The target is a DNA-binding response regulator from Kibdelosporangium, possibly a single domain of it.

Target sequence: MNIVLADSHPIVRCGLKAMLAMAGGINVVADVDSGDAANTAIALHRPDILVIEVGELPAVRSVKDTAVIVFTTRDDEHAIRSAIQAGVRGYILKTADDTDIVRAIRSVAAGELIFGRPVAARLAGVFQPIEQPFATLTSRQRQVADLVAGGLGNNAIATRLGLTPKTVRNHISQILTTLGLPTRAELRRVAS

Starting binder sequence: SEELRELLARFRSFRERVRREPLNQAMYMEFAKLQYRAMLIHVALGGNATEEDEELLREIMEISDELQPIFDRWAEEERRRQ

Predicted structure:
């Protein structure tokens, strides 16, 4: 998969490229120092993912086929809310374990939303409890979400709904995307 | 910071090994780990970096920039042999 990195600090771009090279299977097609430069690199390279410092995010124009992951030191509620409202698919702290950004890149490429654990705690404060927590979901999505909230595993959900486990996993990914939630565990928390 | 002084010494020692020894996968991985460690220390310092810290990071990055093309060429040659 192809990615673009955007961060104003050369040492961050260098260190992240090095870590991604160690992981394998991830090709950094450009690294740039601003959101404006990221727009140019996205147009030229059509990457699968943009990894960007949150401070550079406002300059980035939305591109349908490029997912955005924020990689930042900022963990304040305002930065996280702004990034979610911009439609980012991941928010990872630079202080996180070295495997978290690699997992995030791979999971987002697979269609998942990924937020690190400290960010997930902030997300609980960003989303207000809703009276009908699954109101934005389709009927099938609500059925799956209710069973996840009840603690059922994917095989049990598949059996109960007459689906395959693969189809259940795809529904859960879509539910997390629709609700703006980072993990299955957060889906259970929101529903309770 | 003492961590940056130690890291700079490791970069200098590693640069000397690169000059004397044929490159291999273990050295390529060692280079990447040194570069990643530099990023982690930079992030940990945040806005609290002293002038000495910034000078140490500059020297580390100079060595990193010197070595990067050497390892890029080595990695390209390794891919062609496979």
């Amino acid at each position: 998969m192809n990615i673009v990195l955007a961060d104003s600090h050369p040492i961050v771009r260098c260190g992240l490229k090095a870590m991604l090279a160690m992981a394998g299977g991830i090709n950094v097609v450009a690294d740039v120092d601003s959101g404006d430069a990221a727009n140019t690199a996205i147009a030229l390279h059509r990457p699968d993912i943009l990894v960007i410092e949150v401070g550079e995010l406002p300059a980035v124009r939305s591109v349908k086929d490029t997912a955005v992951i924020v990689f930042t030191t900022r963990d304040d509620e305002h930065a996280i809310r702004s990034a979610i409202q911009a439609g980012v698919r991941g928010y990872i702290l630079k202080t996180a374990d070295d495997t978290d950004i690699v997992r995030a890149i791979r999971s987002v490429a697979a269609g998942e939303l990924i937020f690190g654990r400290p960010v997930a705690a902030r997300l609980a404060g960003v989303f207000q409890p809703i009276e009908q927590p699954f109101a934005t979901l389709t009927s099938r999505q609500r059925q799956v979400a209710d069973l996840v909230a009840g603690g059922l595993g994917n095989n049990a959900i598949a059996t109960r709904l007459g689906l395959t486990p693969k189809t259940v996993r795809n529904h859960i990914s879509q539910i997390l995307t629709t609700l703006g939630l980072p993990t299955r565990a957060e889906l259970r928390r929101v529903a309770s | 910071s003492e961590e940056l002084r130690e890291l700079l010494a490791r970069f200098r020692s590693f640069r000397e090994r690169v000059r004397r020894e044929p490159l291999n996968q273990a050295m390529y991985m060692e280079f990447a780990k040194l570069q990643y460690r530099a990023m982690l220390i930079h992030v940990a310092l945040g806005g609290n970096a002293t002038e000495e810290d910034e000078e140490l990071l500059r020297e580390i990055m100079e060595i990193s920039d010197e070595l990067q093309p050497i390892f890029d060429r080595w990695a390209e040659e390794e891919r062609r042999r496979q």

All structures here are computed, and every statement about binding rests on an assessment of those models rather than on measurement.

## Mutant 1: Q35A

It would seem from the model that Q35A lowers affinity, so the starting design remains the parent sequence. Gln35, in the binder's second helix, rests against the target's Cys14 and Ala18. Alanine only grazes these and Gly15, and is probably too short to fill the space.

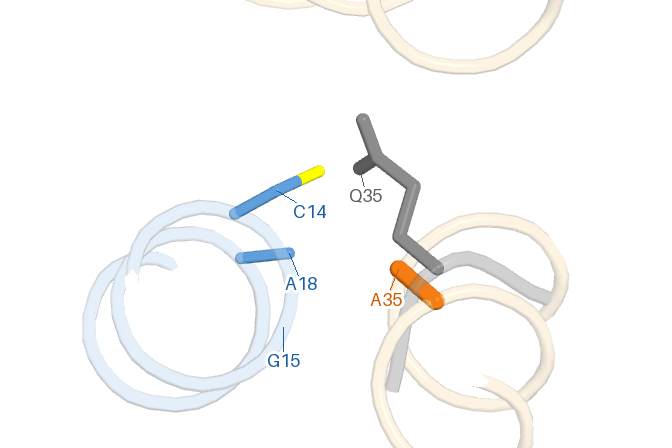
Q35A beside target Cys14, Gly15 and Ala18, with the old side chain in gray, the new one in orange and target residues in blue. Here and below, any dashes link polar atoms that lie close in one sampled model; some don't hold up in repeat predictions, and the text doesn't count them.

## Mutant 2: M39Y

With M39Y, predicted binding deteriorates sharply. The binder's Met39 lies in a nonpolar patch formed by target Val12, Gly15, Leu16 and Phe71. The mutant cannot be placed reliably, which suggests that a rigid tyrosine ring does not fit where flexible methionine does.

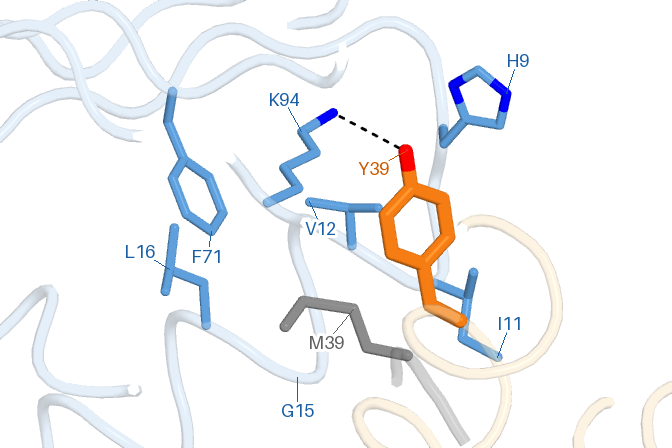
M39Y with target Val12, Gly15, Leu16, Phe71 and their neighbours.

## Mutant 3: M39E

The M39E mutant is expected to bind far less avidly than the parent sequence, and no dependable complex emerges. Glutamate is close to methionine in length, but burying its charge in that nonpolar patch is presumably costly.

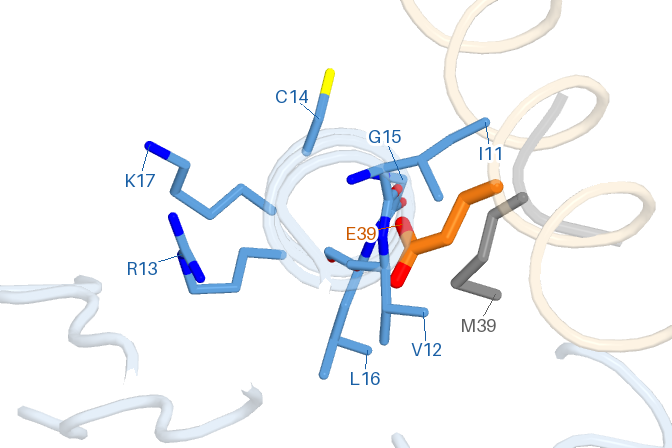
M39E laid onto the parent's pose, beside target Ile11 through Lys17.

## Mutant 4: L40F

L40F appears to leave predicted affinity lower. Binder Leu40 just brushes Lys94 in a target loop, whereas phenylalanine finds no stable partner, and binder Met39 loses its contact with target Phe71. Extra nonpolar bulk seems unhelpful here.

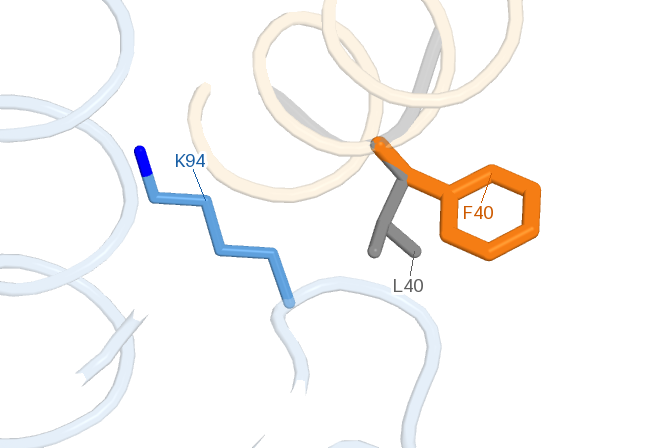
L40F near target Lys94.

## Mutant 5: Q35F+M39N

For Q35F+M39N, modelled binding falls steeply, and the binder's placement becomes uncertain. Phenylalanine may crowd target Cys14 and Ala18, while short, polar asparagine is a poor substitute for methionine against Val12 and Leu16. Either swap could be responsible.

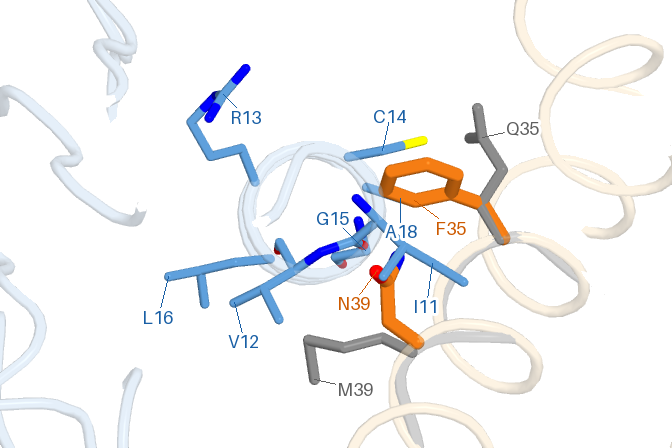
Q35F+M39N laid onto the parent's pose, with target Val12, Cys14, Gly15, Leu16 and Ala18.

## Mutant 6: Y28D+Q35A

The Y28D+Q35A mutant is predicted to bind much more weakly than the parent sequence, with no trustworthy pose. Binder Tyr28 only skims target Ala21. Since Q35A alone costs less, aspartate probably adds to the damage, although so light a contact hardly explains why.

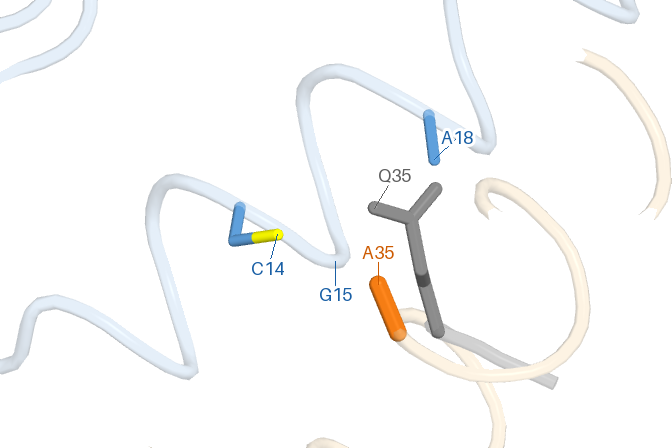
The Q35A swap with target Cys14, Gly15 and Ala18.

## Mutant 7: H42N

H42N leaves computed affinity far lower. Binder His42 leans on target Ile11, and asparagine does too, so the contacts do not account for the loss. One possibility is that a flat ring covers this hydrophobic side chain better than a small amide can.

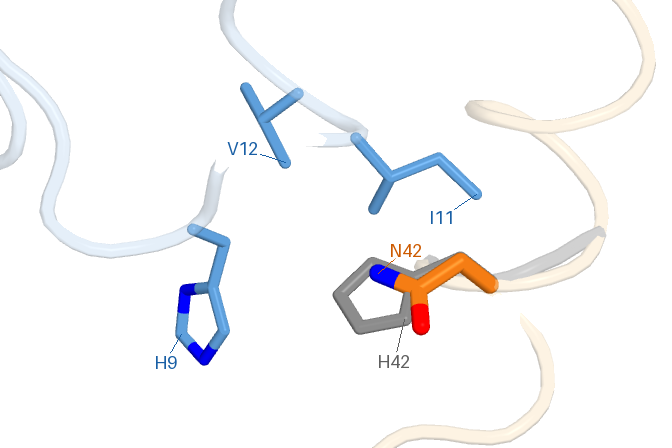
H42N beside target His9, Ile11 and Val12.

## Mutant 8: M39G+M61I

With M39G+M61I, predicted binding deteriorates greatly, and no reliable arrangement is found. Glycine removes the side chain that fills the target's Val12 and Leu16 patch and may loosen the helix. Branched isoleucine may also fail to reach target Ile11 and Cys14 as Met61 does from the binder's third helix. The two effects cannot be separated.

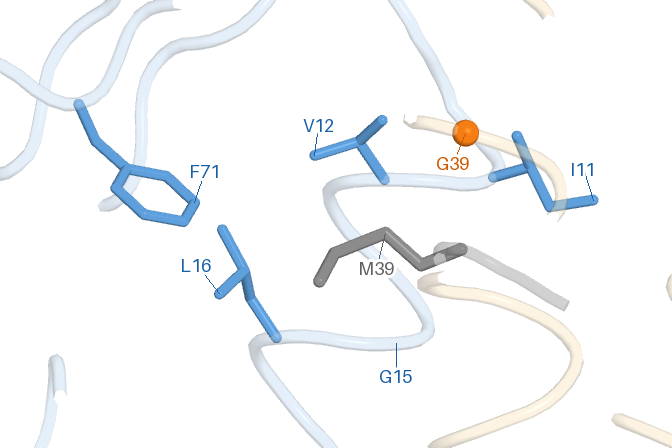
The M39G swap with target Ile11, Val12, Gly15, Leu16 and Phe71.

## Mutant 9: K33W+L57M

The K33W+L57M mutant is expected to bind less avidly than the parent sequence. Binder Lys33 lies against target Met22, which tryptophan hardly reaches. In the third helix, Met57 meets target Ile11 more fully than leucine does, but any benefit is apparently outweighed.

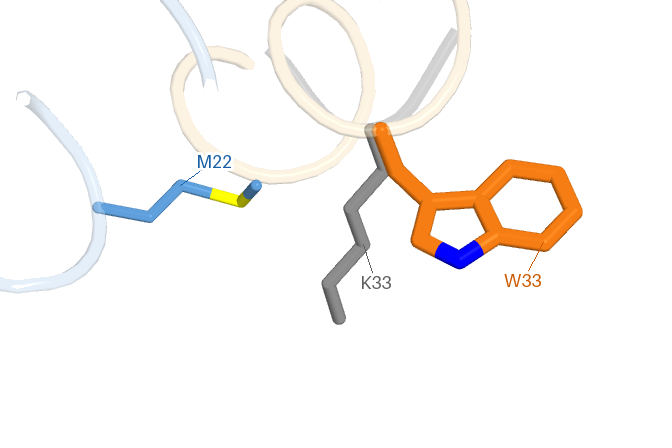
The K33W swap beside target Met22.

## Mutant 10: L40P

The model suggests that L40P leaves affinity much lower, and it cannot settle on a pose. Leucine's light touch on target Lys94 is little to lose. More probably proline, lacking a backbone NH, distorts the helix that carries most of the binder's contacts.

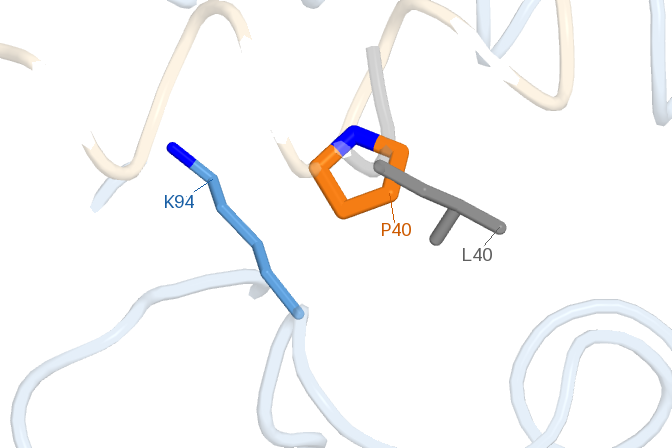
L40P laid onto the parent's pose, near target Lys94.

## Mutant 11: A32E+S64P

For A32E+S64P, computed binding drops heavily, without a credible complex. Binder Ala32 sits against target Ala18 and Met22, a nonpolar surface ill suited to glutamate. Ser64 only grazes target Cys14, but proline there could disrupt the binder's third helix. Either or both may be at fault.

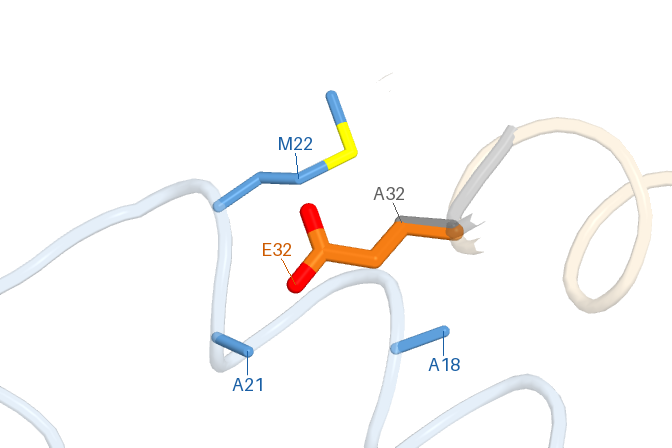
The A32E swap with target Ala18, Ala21 and Met22.

## Mutant 12: Y36W+L40K

The Y36W+L40K mutant is predicted to bind far more avidly, and it becomes the parent sequence. Binder Tyr36 contacts target Met19 and Asp98; the larger tryptophan keeps both and adds Gly15, Leu16 and Ile101. Where leucine scarcely met the target loop, Lys40 donates hydrogen bonds to the backbone of Lys94, Thr95 and Ala96. Binder Met39 meanwhile trades target Phe71 for Ile11. Broader packing and new polar bonds plausibly both contribute, but this mutant cannot apportion the gain.

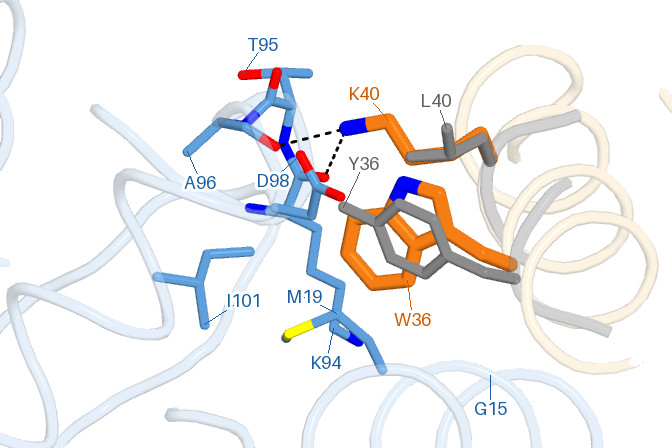
Y36W+L40K with target Gly15, Met19, Lys94, Thr95, Ala96, Asp98 and Ile101.

## Mutant 13: W36Y+V43I

W36Y+V43I seems to lower predicted affinity relative to the new parent sequence. Tyrosine forms a hydrogen bond to target Asp98 but gives up Gly15, Leu16 and Ile101, and binder Lys40 loses its bond to Thr95. Isoleucine at 43 rests on target Lys94 just as valine does. This hints that tryptophan's breadth matters more than tyrosine's hydroxyl, though V43I may share the cost.

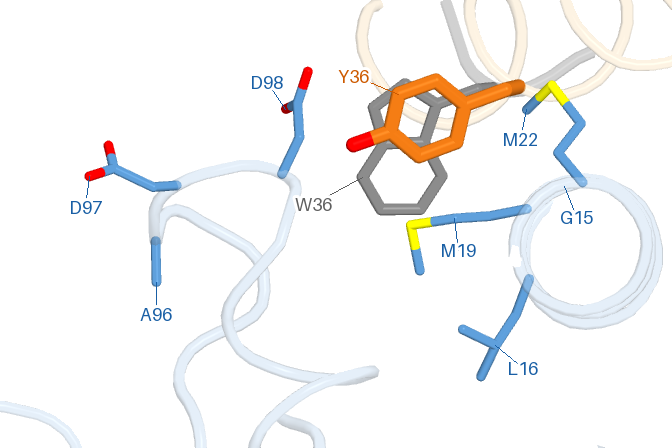
The W36Y swap with target Gly15, Leu16, Met19, Asp98 and their neighbours.

## Mutant 14: H42F

With H42F, modelled binding improves, and the swap joins the parent sequence. Binder His42 by now touches target His9 and Ile11; phenylalanine retains both and adds Val12. Together with the asparagine result, this suggests that the site favors a ring, preferably a nonpolar one.

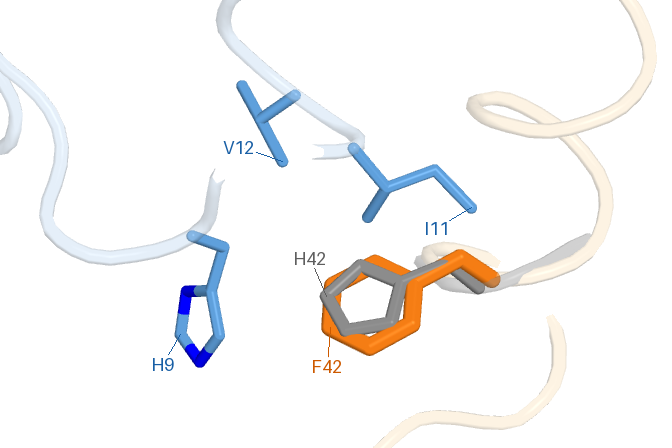
H42F beside target His9, Ile11 and Val12.

## Mutant 15: K40N

The K40N mutant is expected to bind less avidly than the parent sequence. Binder Lys40 hydrogen-bonds to the backbone of target Lys94 and Ala96, whereas asparagine makes no lasting contact. Polarity alone seems insufficient, and lysine's reach and charged tip probably both matter.

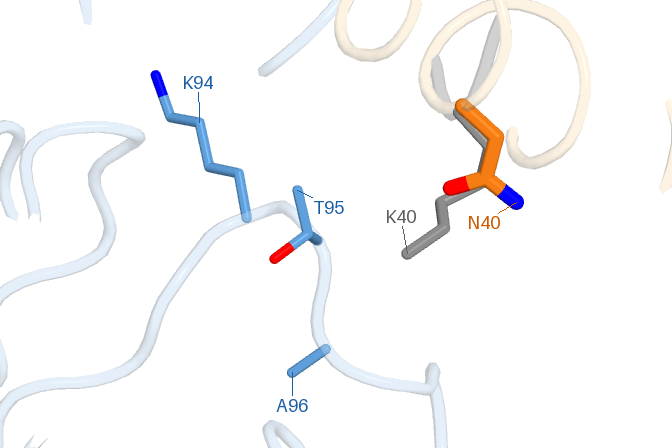
K40N near target Lys94, Thr95 and Ala96.

## Mutant 16: A38V+F42T

A38V+F42T leaves predicted affinity far lower. Binder Ala38 fits against target Ile11, which the bulkier valine only brushes, and threonine at 42 keeps Ile11 but abandons His9 and Val12. Binder Trp36 also loses target Ile101, and a new salt bridge from Lys40 to target Asp98 does not compensate. Losing the ring is a plausible cause, but neither swap is tested alone.

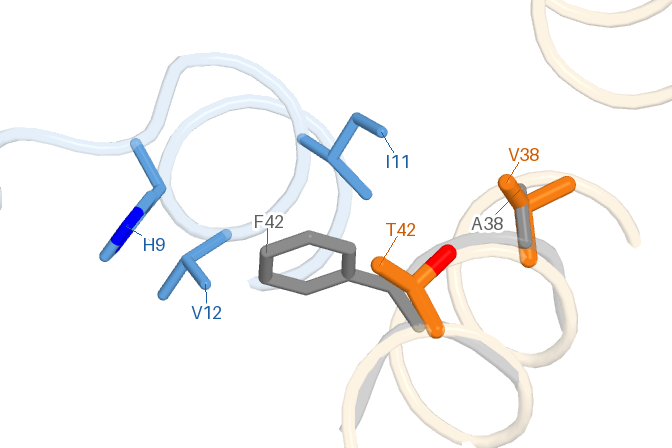
A38V+F42T with target His9, Ile11 and Val12.

## Mutant 17: A32L

With A32L, computed binding improves, and the swap is kept. Leucine preserves alanine's contacts with target Ala18 and Met22 and extends to Ala21. This stretch of target helix apparently has room for a larger side chain of matching nonpolar character.

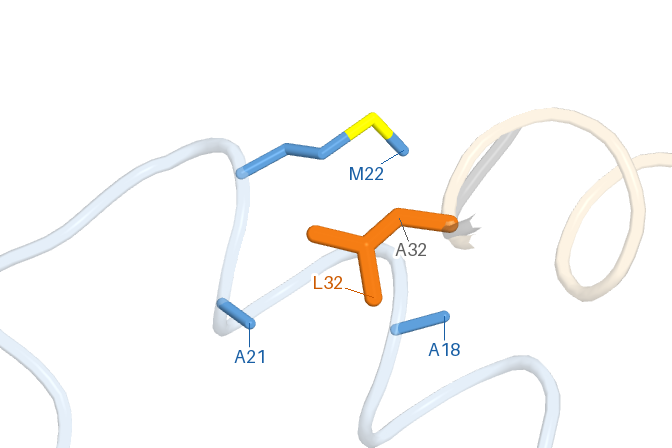
A32L beside target Ala18, Ala21 and Met22.

## What the predictions favor

The best design overall carries A32L+Y36W+L40K+H42F. It is predicted to bind far better than the starting design, and its interface is modelled with confidence.

Final binder sequence: SEELRELLARFRSFRERVRREPLNQAMYMEFLKLQWRAMKIFVALGGNATEEDEELLREIMEISDELQPIFDRWAEEERRRQ

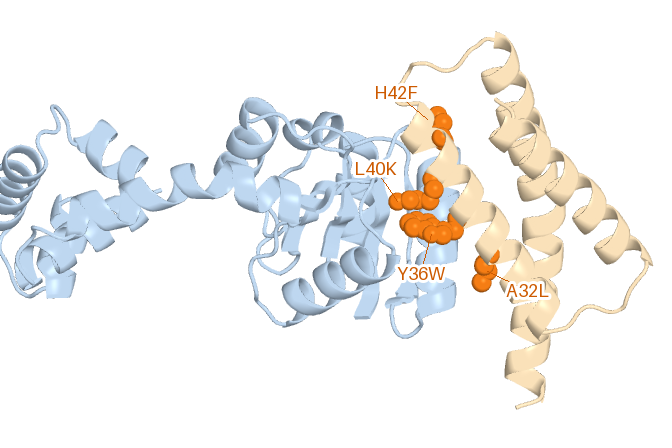
The whole final complex, with the target in pale blue, the binder in pale orange and the side chains that differ from the start as orange spheres.

The predictions favor a largely nonpolar face on the binder's second helix, laid along the target from His9 to Met22. At its centre, flexible Met39 covers target Val12, Gly15 and Phe71, and every mutant that replaces it fares far worse. Around it, the models prefer a broad aromatic at 36 for target Met19 and Ile101, a hydrophobic ring at 42 for His9, Ile11 and Val12, and leucine at 32 for Ala18, Ala21 and Met22. Position 40 calls instead for a long hydrogen-bond donor, here lysine, that reaches the target's loop backbone at Lys94 and Ala96. Binder Gln35 does better than alanine, while Met29, Lys33, Ala38, Val43 and Met61 supply supporting contacts whose individual worth is not isolated.

The same predictions argue against charge or a rigid ring at 39, small polar residues at 42, asparagine or phenylalanine at 40, and proline within the contacting helices.